# Editing a nanobody against the archaeal protein Alba

The target is the DNA/RNA-binding protein Alba from Candidatus Bathyarchaeota archaeon.

Target sequence: MGSQLDTIKVGKKEVWAYVTACITSFNSGCKELTIRARGDAISKAVDVVNSLERSFLKKIDIKDIKISSDELEDGDKKIWKSAIEIRIAIS

Starting nanobody, numbered sequentially rather than by an antibody scheme: EVQLVESGGGLVQAGESLRLSCAASGSSQIFHQFGWYRQPPGKQREGVAAIFMDIITWYAESVKGRFAISKANAKNTVYLQMNSLRPEDTAVYYCKVAQKLADYWGQGTQVTVSS

Here is the predicted structure of the unmutated complex.
């Protein structure tokens, strides 16, 4: 699978929309996904992973967690936002 | 507050069938996940089958082709049809639902499969 197909970007939708996207990908044969989020969505990304762990029938392994700063443009200025990348796999 | 009422467990012979049901009540409109879990004697609780967002089903490998999860429209009732039962299926079976970040568990129903 390409990196774009293996990545779930958590934004403004409800937690279970992203959980469902993860399950759909696993059901189609993917074994590893990356969950990304910025700023206020970081808590939601953790909720997505925890909800998978609590509700998915296969064990979820957290393989890696990276934190970083993403540089974004807000009008004419550049700002940074906290970011997280959580790599998970089914075993 | 969600309350779960499980039924349909019992004692059966290997090769027979049982149908478990779980009715969810006392809550608002949408459950994101309905699931069946089981705890065999002396073992940890394990997932058996689930339906997510009323669309996606998932089954443990040990029960694929023998068990089927389904949900009755408008009743918030989920079923587990268990066919071709084996002694290894002996366990307490629990219904679980998830709504947002809350999990609700039933009390469990015993299924015993004699050889």
């Amino acid at each position: 699978m390409g990196s774009q197909l293996d990545t779930i970007k958590v934004g403004k939708k409800e937690v279970w929309a992203y959980v469902t996207a993860c399950i759909t990908s696993f059901n189609s044969g993917c074994k590893e996904l990356t969950i990304r989020a910025r700023g206020d969505a970081i808590s939601k990304a953790v909720d997505v992973v925890n909800s998978l762990e609590r509700s998915f029938l296969k064990k979820i392994d957290i393989k890696d967690i990276k934190i970083s700063s993403d540089e974004l443009e807000d009008g004419d200025k550049k700002i940074w936002k906290s970011a997280i990348e959580i790599r998970i796999a089914i075993s | 507050e969600v309350q779960l009422v499980e039924s349909g467990g019992g004692l059966v012979q290997a090769g027979e069938s049982l149908r478990l049901s779980c009715a969810a009540s006392g809550s608002s409109q949408i459950f994101h996940q309905f699931g069946w879990y089981r705890q065999p004697p002396g073992k940890q609780r394990e997932g058996v089958a689930a339906i997510f967002m009323d669309i996606i089903t998932w089954y443990a490998e040990s029960v694929k082709g023998r068990f089927a999860i389904s949900k009755a429209n408008a009743k918030n009732t989920v079923y587990l049809q268990m066919n071709s039962l084996r002694p290894e299926d002996t366990a307490v079976y629990y219904c679980k639902v998830a709504q947002k970040l809350a999990d609700y568990w039933g009390q469990g129903t015993q299924v015993t499969v004699s050889s």

All structures and binding changes described here are computational predictions, not experimental observations.

## Leu101 to Tyr

Problem: Leu101, in the binder's CDR3 loop, rests against target Asp47. Is changing it to Tyr predicted to undermine the starting design, our baseline?

Solution: No, the mutant keeps pace, and the baseline stays. Tyr101 only grazes target Arg54. Binder Gln99 gains a backbone hydrogen bond while Lys96 and Lys100 each lose a hydrogen bond, so gains and losses may cancel.

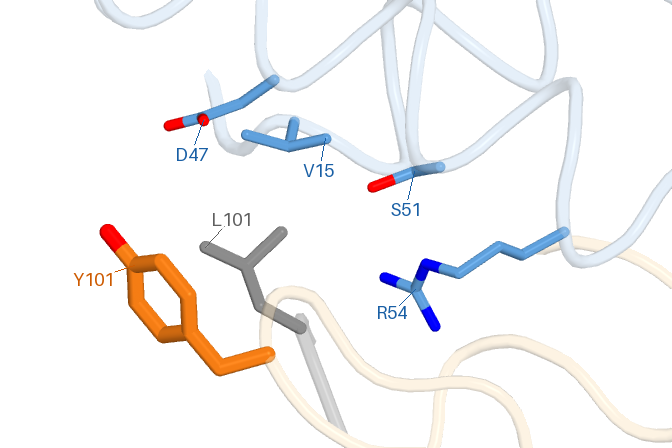
Leu101 to Tyr, with the old side chain gray, the new one orange, and target residues including Asp47 and Arg54 blue. Here and below, any dashes link polar atoms that lie close in one sampled model; some don't hold up in repeat predictions, and the text doesn't count them.

## His32 to Arg, Ala98 to Phe and Asp103 to Gly

Problem: Binder His32 (CDR1) and Ala98 (CDR3) touch target Trp16, while Asp103 (CDR3) forms a salt bridge with target Arg54. With Arg, Phe and Gly in their places, does predicted affinity rise or fall?

Solution: It falls, and the edits are dropped. The mutant cannot be placed reliably on the target. Losing the salt bridge or crowding position 98 could be responsible, but neither is tested alone.

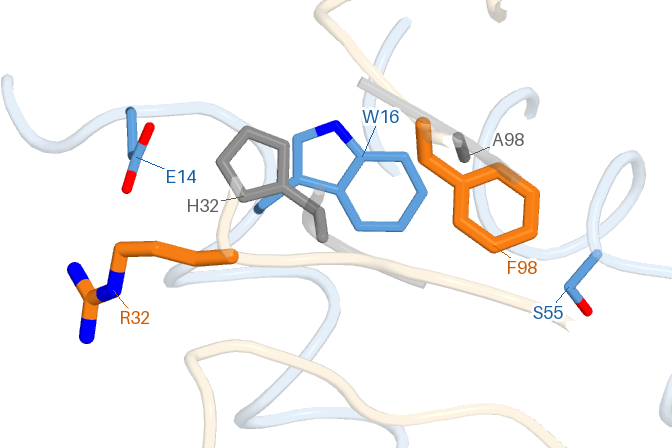
Ala98 to Phe and His32 to Arg, with target Glu14, Trp16 and Ser55.

## Phe52 to Leu, Tyr59 to Thr and Asp103 to Asn

Problem: In the binder's CDR2, Phe52 meets target Trp16, Ile23, Ser55 and Phe56, and Tyr59 brushes target Leu57. Binder Asp103 pairs with target Arg54. How does a mutant with Leu52, Thr59 and Asn103 rank in predicted binding?

Solution: Far below the baseline, with no dependable bound structure. A central ring and a charge pair disappear together, so the blame cannot be assigned.

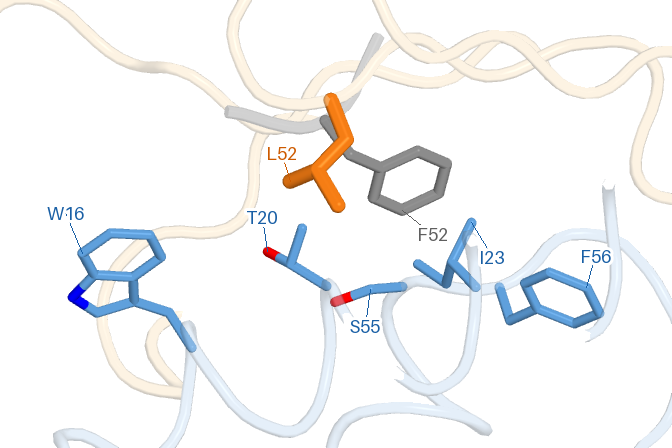
Phe52 to Leu, with target Trp16, Ile23, Ser55 and Phe56.

## Ile56 to Val

Problem: Binder Ile56, in CDR2, leans on target Thr24. Is trimming it to Val expected to reinforce the interaction?

Solution: Yes, and Val56 joins the baseline. It now meets target Thr20 and Ile23. Binder Phe52 trades target Phe56 for Val19 and Thr20, and the backbone of binder Thr57 hydrogen-bonds to target Asn27. The shorter side chain may let the loop settle better against the helix.

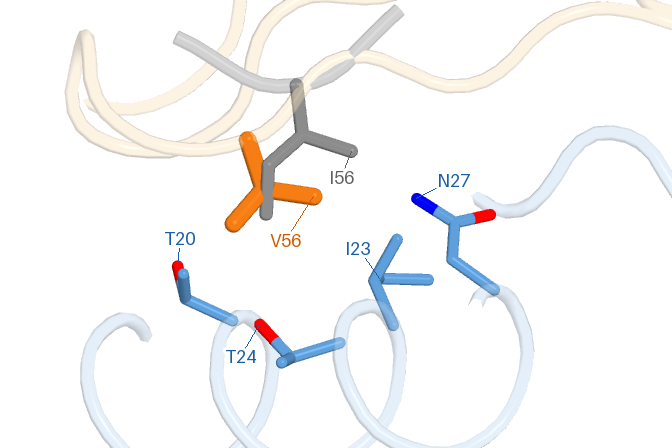
Ile56 to Val, with target Thr20, Ile23, Thr24 and Asn27.

## Trp58 to Leu

Problem: Binder Trp58, in CDR2, spans target Ile23, Asn27, Phe56, Leu57 and Lys58. Does Leu here enhance modelled binding?

Solution: No, it is essentially unaltered, and the edit is not kept. Leu58 retains target Ile23, Phe56 and Leu57, suggesting that the hydrophobic contacts are the useful ones.

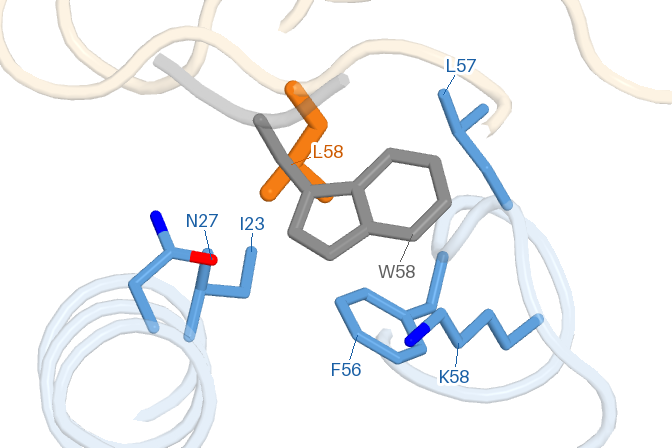
Trp58 to Leu, with target Ile23, Asn27, Phe56, Leu57 and Lys58.

## Phe52 to Arg

Problem: Binder Phe52 now nestles among target Trp16, Val19, Thr20 and Ile23. Does Arg here undermine the baseline's predicted binding?

Solution: Yes, severely, so Phe stays. No trustworthy arrangement of the complex emerges. This largely nonpolar patch probably cannot accommodate a buried charge in place of a ring.

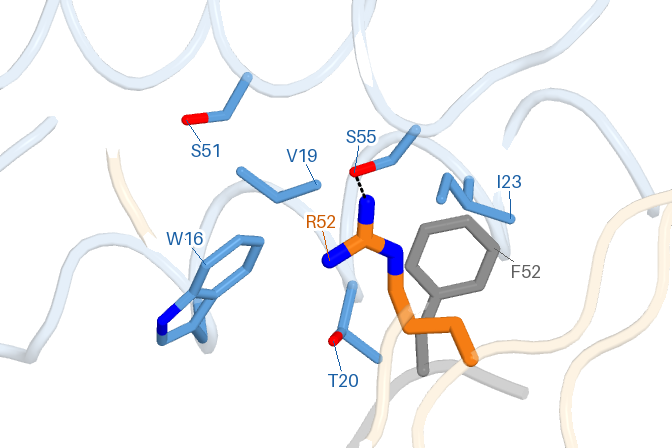
Phe52 to Arg, with target Trp16, Val19, Thr20 and Ile23.

## Lys100 to Gln

Problem: Binder Lys100, in CDR3, hydrogen-bonds through its backbone to target Trp16. Does the Gln mutant gain or lose computed affinity?

Solution: It loses affinity and is set aside. The backbone bond survives, so the contacts do not explain the loss. Lysine's charge may attract acidic target residues from a distance.

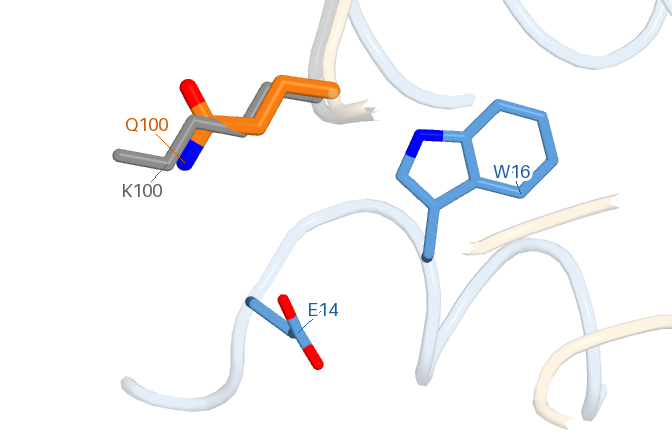
Lys100 to Gln, with target Glu14 and Trp16.

## His32 to Tyr

Problem: Binder His32 lies against target Trp16. Where does the Tyr mutant rank in predicted binding?

Solution: Level with the baseline, which stands. Tyr32 still meets target Trp16, so one ring seems to substitute for another. Elsewhere, binder Tyr37, Phe52 and Trp105 gain contacts while Met53 and Leu101 lose some.

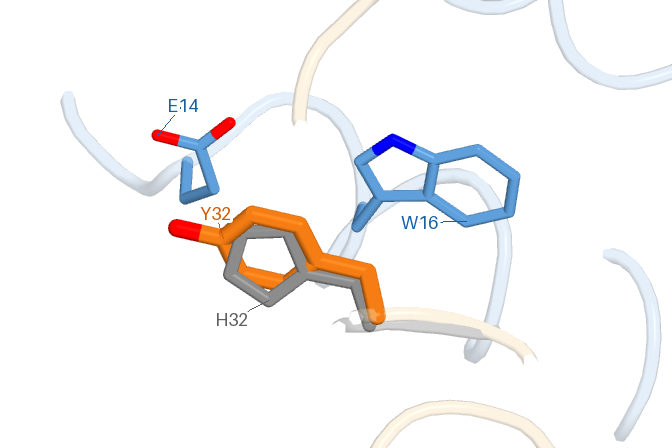
His32 to Tyr, with target Glu14 and Trp16.

## Lys100 to Thr

Problem: Binder Lys100, with its backbone bond to target Trp16, becomes Thr. Is the modelled interaction likely to be reinforced?

Solution: No, it is likely weakened, and Lys remains. The backbone bond persists, and binder Gln33 even gains contact with target Ser55. Both neutral replacements fall short, which hints that the positive charge matters.

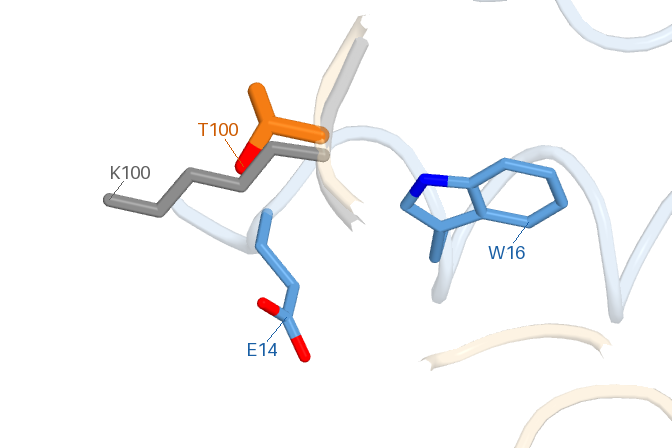
Lys100 to Thr, with target Glu14 and Trp16.

## Phe52 to Thr

Problem: Binder Phe52 covers target Trp16, Val19, Thr20 and Ile23. Is predicted binding enhanced by Thr here?

Solution: No, it is diminished, and the edit is dropped. Thr52 only skims target Thr20 and Ile23, apparently too small to fill the space. A hydrogen bond to the backbone of target Ser55 also passes from binder Tyr37 to Trp58.

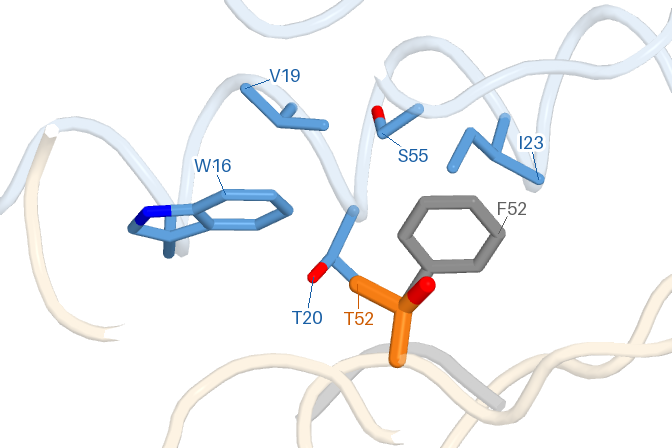
Phe52 to Thr, with target Trp16, Val19, Thr20 and Ile23.

## Trp58 to Val

Problem: Binder Trp58 reaches from target Ile23 and Asn27 to Phe56, Leu57 and Lys58. Is Val here predicted to undermine what the baseline does well?

Solution: No, it builds on it, and Val58 is carried forward. It touches only target Phe56 and Leu57, and binder Tyr37 loses its hydrogen bond to target Ser55. Fewer contacts do not explain a gain, but a compact, branched side chain may fit this hydrophobic loop more comfortably than Trp or Leu.

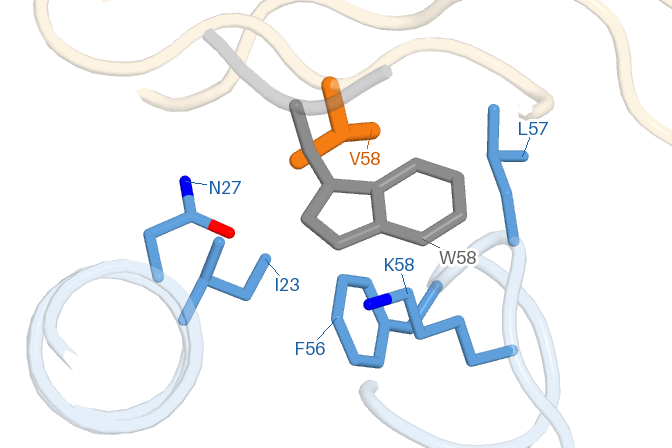
Trp58 to Val, with target Ile23, Asn27, Phe56, Leu57 and Lys58.

## Ala98 to Val

Problem: Binder Ala98 sits against target Trp16. Does enlarging it to Val raise or lower predicted affinity?

Solution: It lowers it, so the baseline is unchanged. Val98 still touches target Trp16. Despite gains at binder Tyr37 and Lys96, binder Phe52 loses target Val19 and Thr20, and binder His32 loses target Glu14. The added bulk may shift the nanobody unfavorably in this setting.

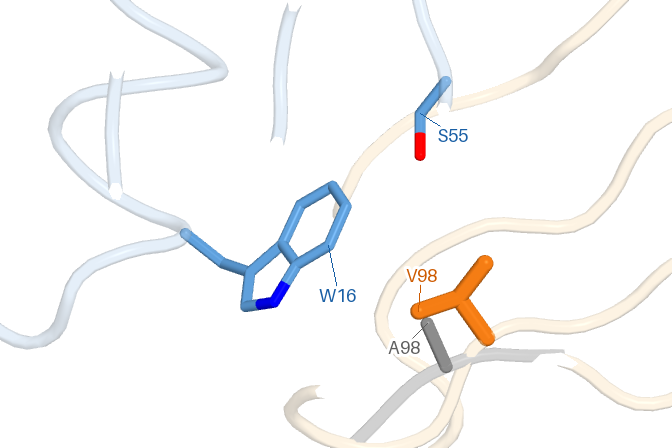
Ala98 to Val, with target Trp16 and Ser55.

## His32 to Asn

Problem: In this baseline, binder His32 touches target Glu14 and Trp16. How does the Asn mutant rank in computed binding?

Solution: About level, and the edit is not adopted. Asn32 keeps target Trp16 but loses Glu14, so histidine's contact with that acid seems to contribute little.

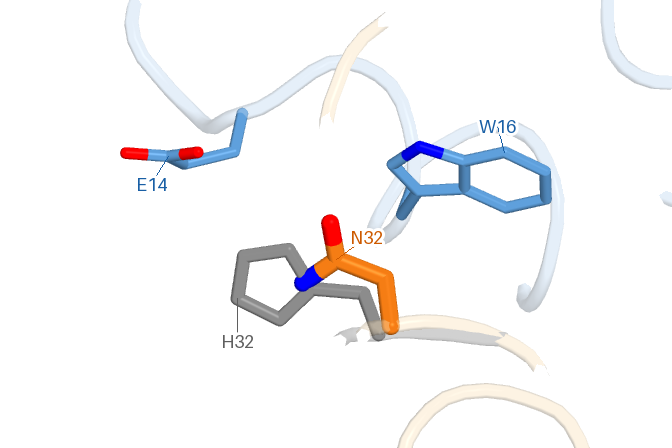
His32 to Asn, with target Glu14 and Trp16.

## His32 to Arg, Ile55 to Tyr and Ala98 to Val

Problem: Binder His32 touches target Glu14 and Trp16, binder Ile55 (CDR2) touches target Thr20, and binder Ala98 touches target Trp16. Are Arg32, Tyr55 and Val98 together expected to reinforce the interaction?

Solution: Yes, and all three enter the baseline. Arg32 adds a salt bridge to target Glu14, Tyr55 only grazes target Thr20, and Val98 spans target Trp16, Arg54 and Ser55. Binder Lys100 exchanges its bond to target Trp16 for a salt bridge with target Asp47, while binder Lys96 and Gln99 gain hydrogen bonds to target Arg54.

Better charge pairing is a plausible reason, but no single edit earns the credit. Val98 alone is unfavorable, so its partners either outweigh it or change how it fits.

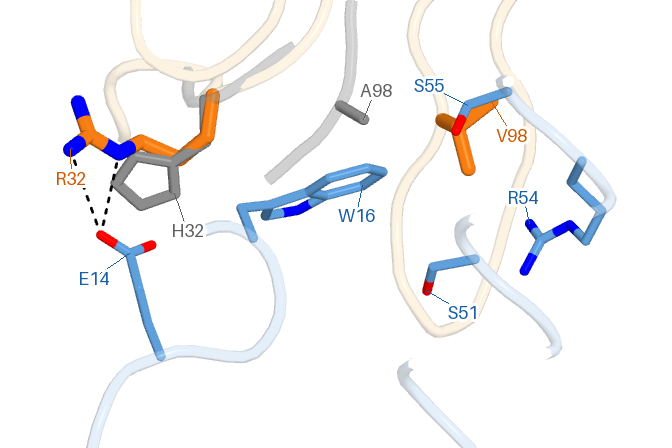
His32 to Arg and Ala98 to Val, with target Glu14, Trp16, Arg54 and Ser55.

## Phe52 to Ser, Thr57 to Gln and Asp103 to Arg

Problem: Binder Phe52 contacts target Trp16, Val19, Ile23 and Ser55. Binder Thr57 (CDR2) makes a backbone bond to target Asn27, and binder Asp103 pairs with target Arg54. Do Ser52, Gln57 and Arg103 enhance predicted binding?

Solution: No, it drops sharply, and the mutant is discarded. Its placement on the target is uncertain. Removing the ring and facing target Arg54 with another positive charge are both plausible causes.

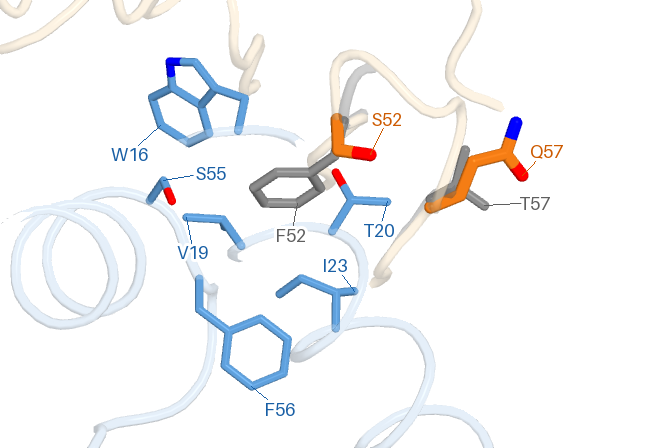
Phe52 to Ser and Thr57 to Gln, laid onto the earlier design's pose, with target Trp16, Val19, Ile23 and Ser55.

## Gln33 to Val, Phe52 to Tyr and Met53 to Leu

Problem: Binder Gln33 (CDR1) touches target Trp16 and Ser55, as does binder Phe52, which also meets target Val19 and Ile23. Binder Met53 (CDR2) lies across target Glu14, Trp16, Ala17 and Thr20. Do Val33, Tyr52 and Leu53 undermine modelled binding?

Solution: Yes, greatly, and none is kept. Val33 loses target Ser55, Leu53 loses target Glu14 and Ala17, and Tyr52 leaves target Trp16 and Val19 while hydrogen-bonding to the backbone of target Ser55. Together the edits seem to loosen the packing along the helix.

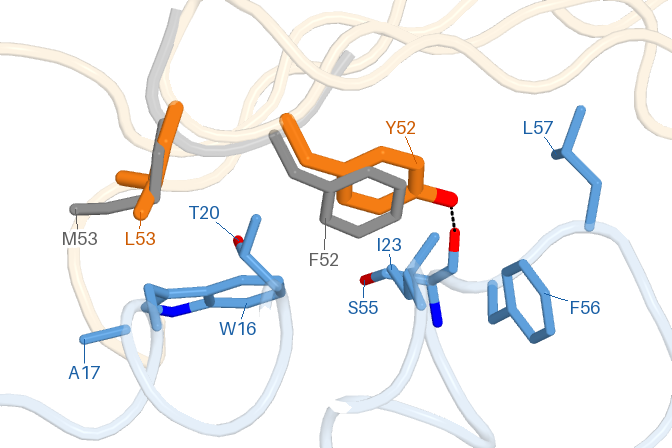
Phe52 to Tyr and Met53 to Leu, with target Trp16, Ala17, Thr20, Ile23 and Ser55.

## Val58 to Ala

Problem: Binder Val58 rests on target Phe56 and Leu57. Does the Ala mutant gain or lose predicted affinity?

Solution: It loses a great deal, so Val stays. Ala58 reaches the same residues, but binder Phe52 loses target Val19, and binder Val98 loses target Arg54 and Ser55. Some hydrophobic bulk here may be needed to brace the wider interface.

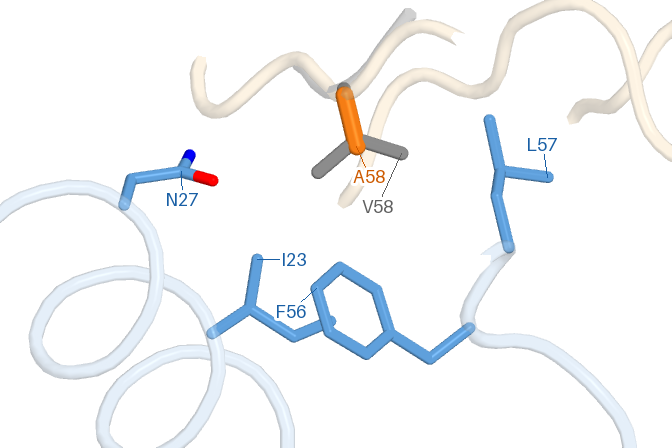
Val58 to Ala, with target Ile23, Asn27, Phe56 and Leu57.

## Phe52 to Tyr

Problem: Binder Phe52 sits among target Trp16, Val19, Ile23 and Ser55. With Tyr as the only edit, where does predicted binding rank?

Solution: Below the baseline, which is retained. Tyr52 gains target Phe56 and a hydrogen bond to the backbone of target Ser55, but loses target Val19. Binder Met53 also loses target Ala17, and binder Gln99 its bond to target Arg54. Accommodating the hydroxyl probably costs more than its hydrogen bond returns.

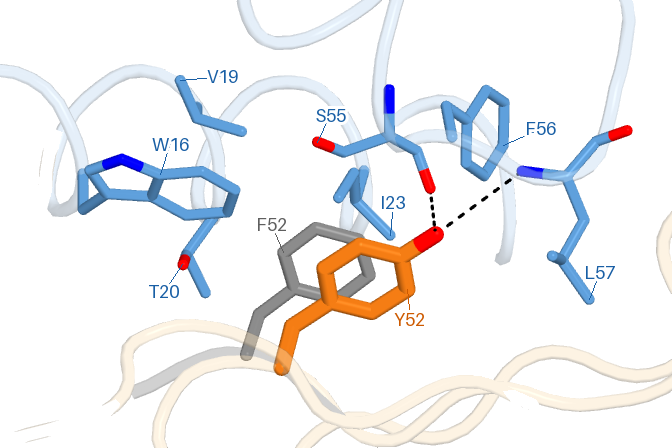
Phe52 to Tyr, with target Trp16, Val19, Ile23, Ser55 and Phe56.

## The best design

The best design carries His32 to Arg, Ile55 to Tyr, Ile56 to Val, Trp58 to Val and Ala98 to Val. It is predicted to bind far better than the starting nanobody, with a confidently modelled interface.

Final sequence: EVQLVESGGGLVQAGESLRLSCAASGSSQIFRQFGWYRQPPGKQREGVAAIFMDYVTVYAESVKGRFAISKANAKNTVYLQMNSLRPEDTAVYYCKVVQKLADYWGQGTQVTVSS

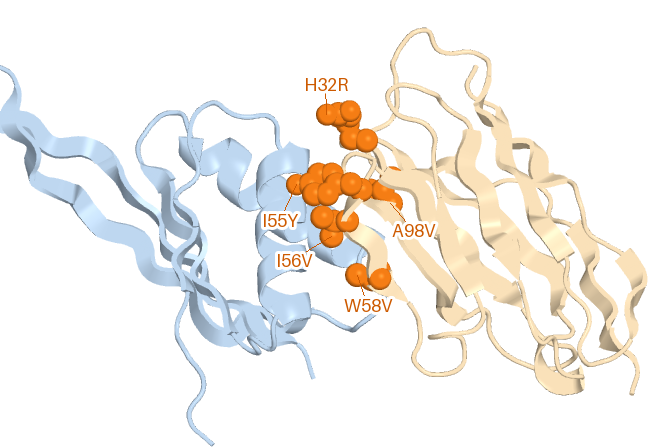
The whole final complex, with the target pale blue, the binder pale orange, and side chains that differ from the start as orange spheres.

## What Alba wants from a binder

The predictions favor a closely fitted hydrophobic center. Binder Phe52 covers target Trp16, Val19 and Ile23, with binder Gln33 and Met53 also gathered around that tryptophan. Valine is preferred at binder position 56, against target Thr20 and Ile23, and at position 58, against target Phe56 and Leu57.

Around this center, the favored design pairs opposite charges: binder Arg32 with target Glu14, binder Lys100 with target Asp47, and binder Asp103 with target Arg54. That target arginine also meets binder Val98 and a network of CDR3 hydrogen bonds involving backbone atoms. Arg32, Tyr55 and Val98 are supported only as a set.

The predictions argue against small, charged or hydroxyl-bearing replacements for binder Phe52, against shrinking position 58 to Ala, and against neutralizing Lys100. Keeping Asp103 looks prudent, though it is only ever changed alongside other residues. Throughout, fit appears to matter more than a larger side chain or an extra hydrogen bond.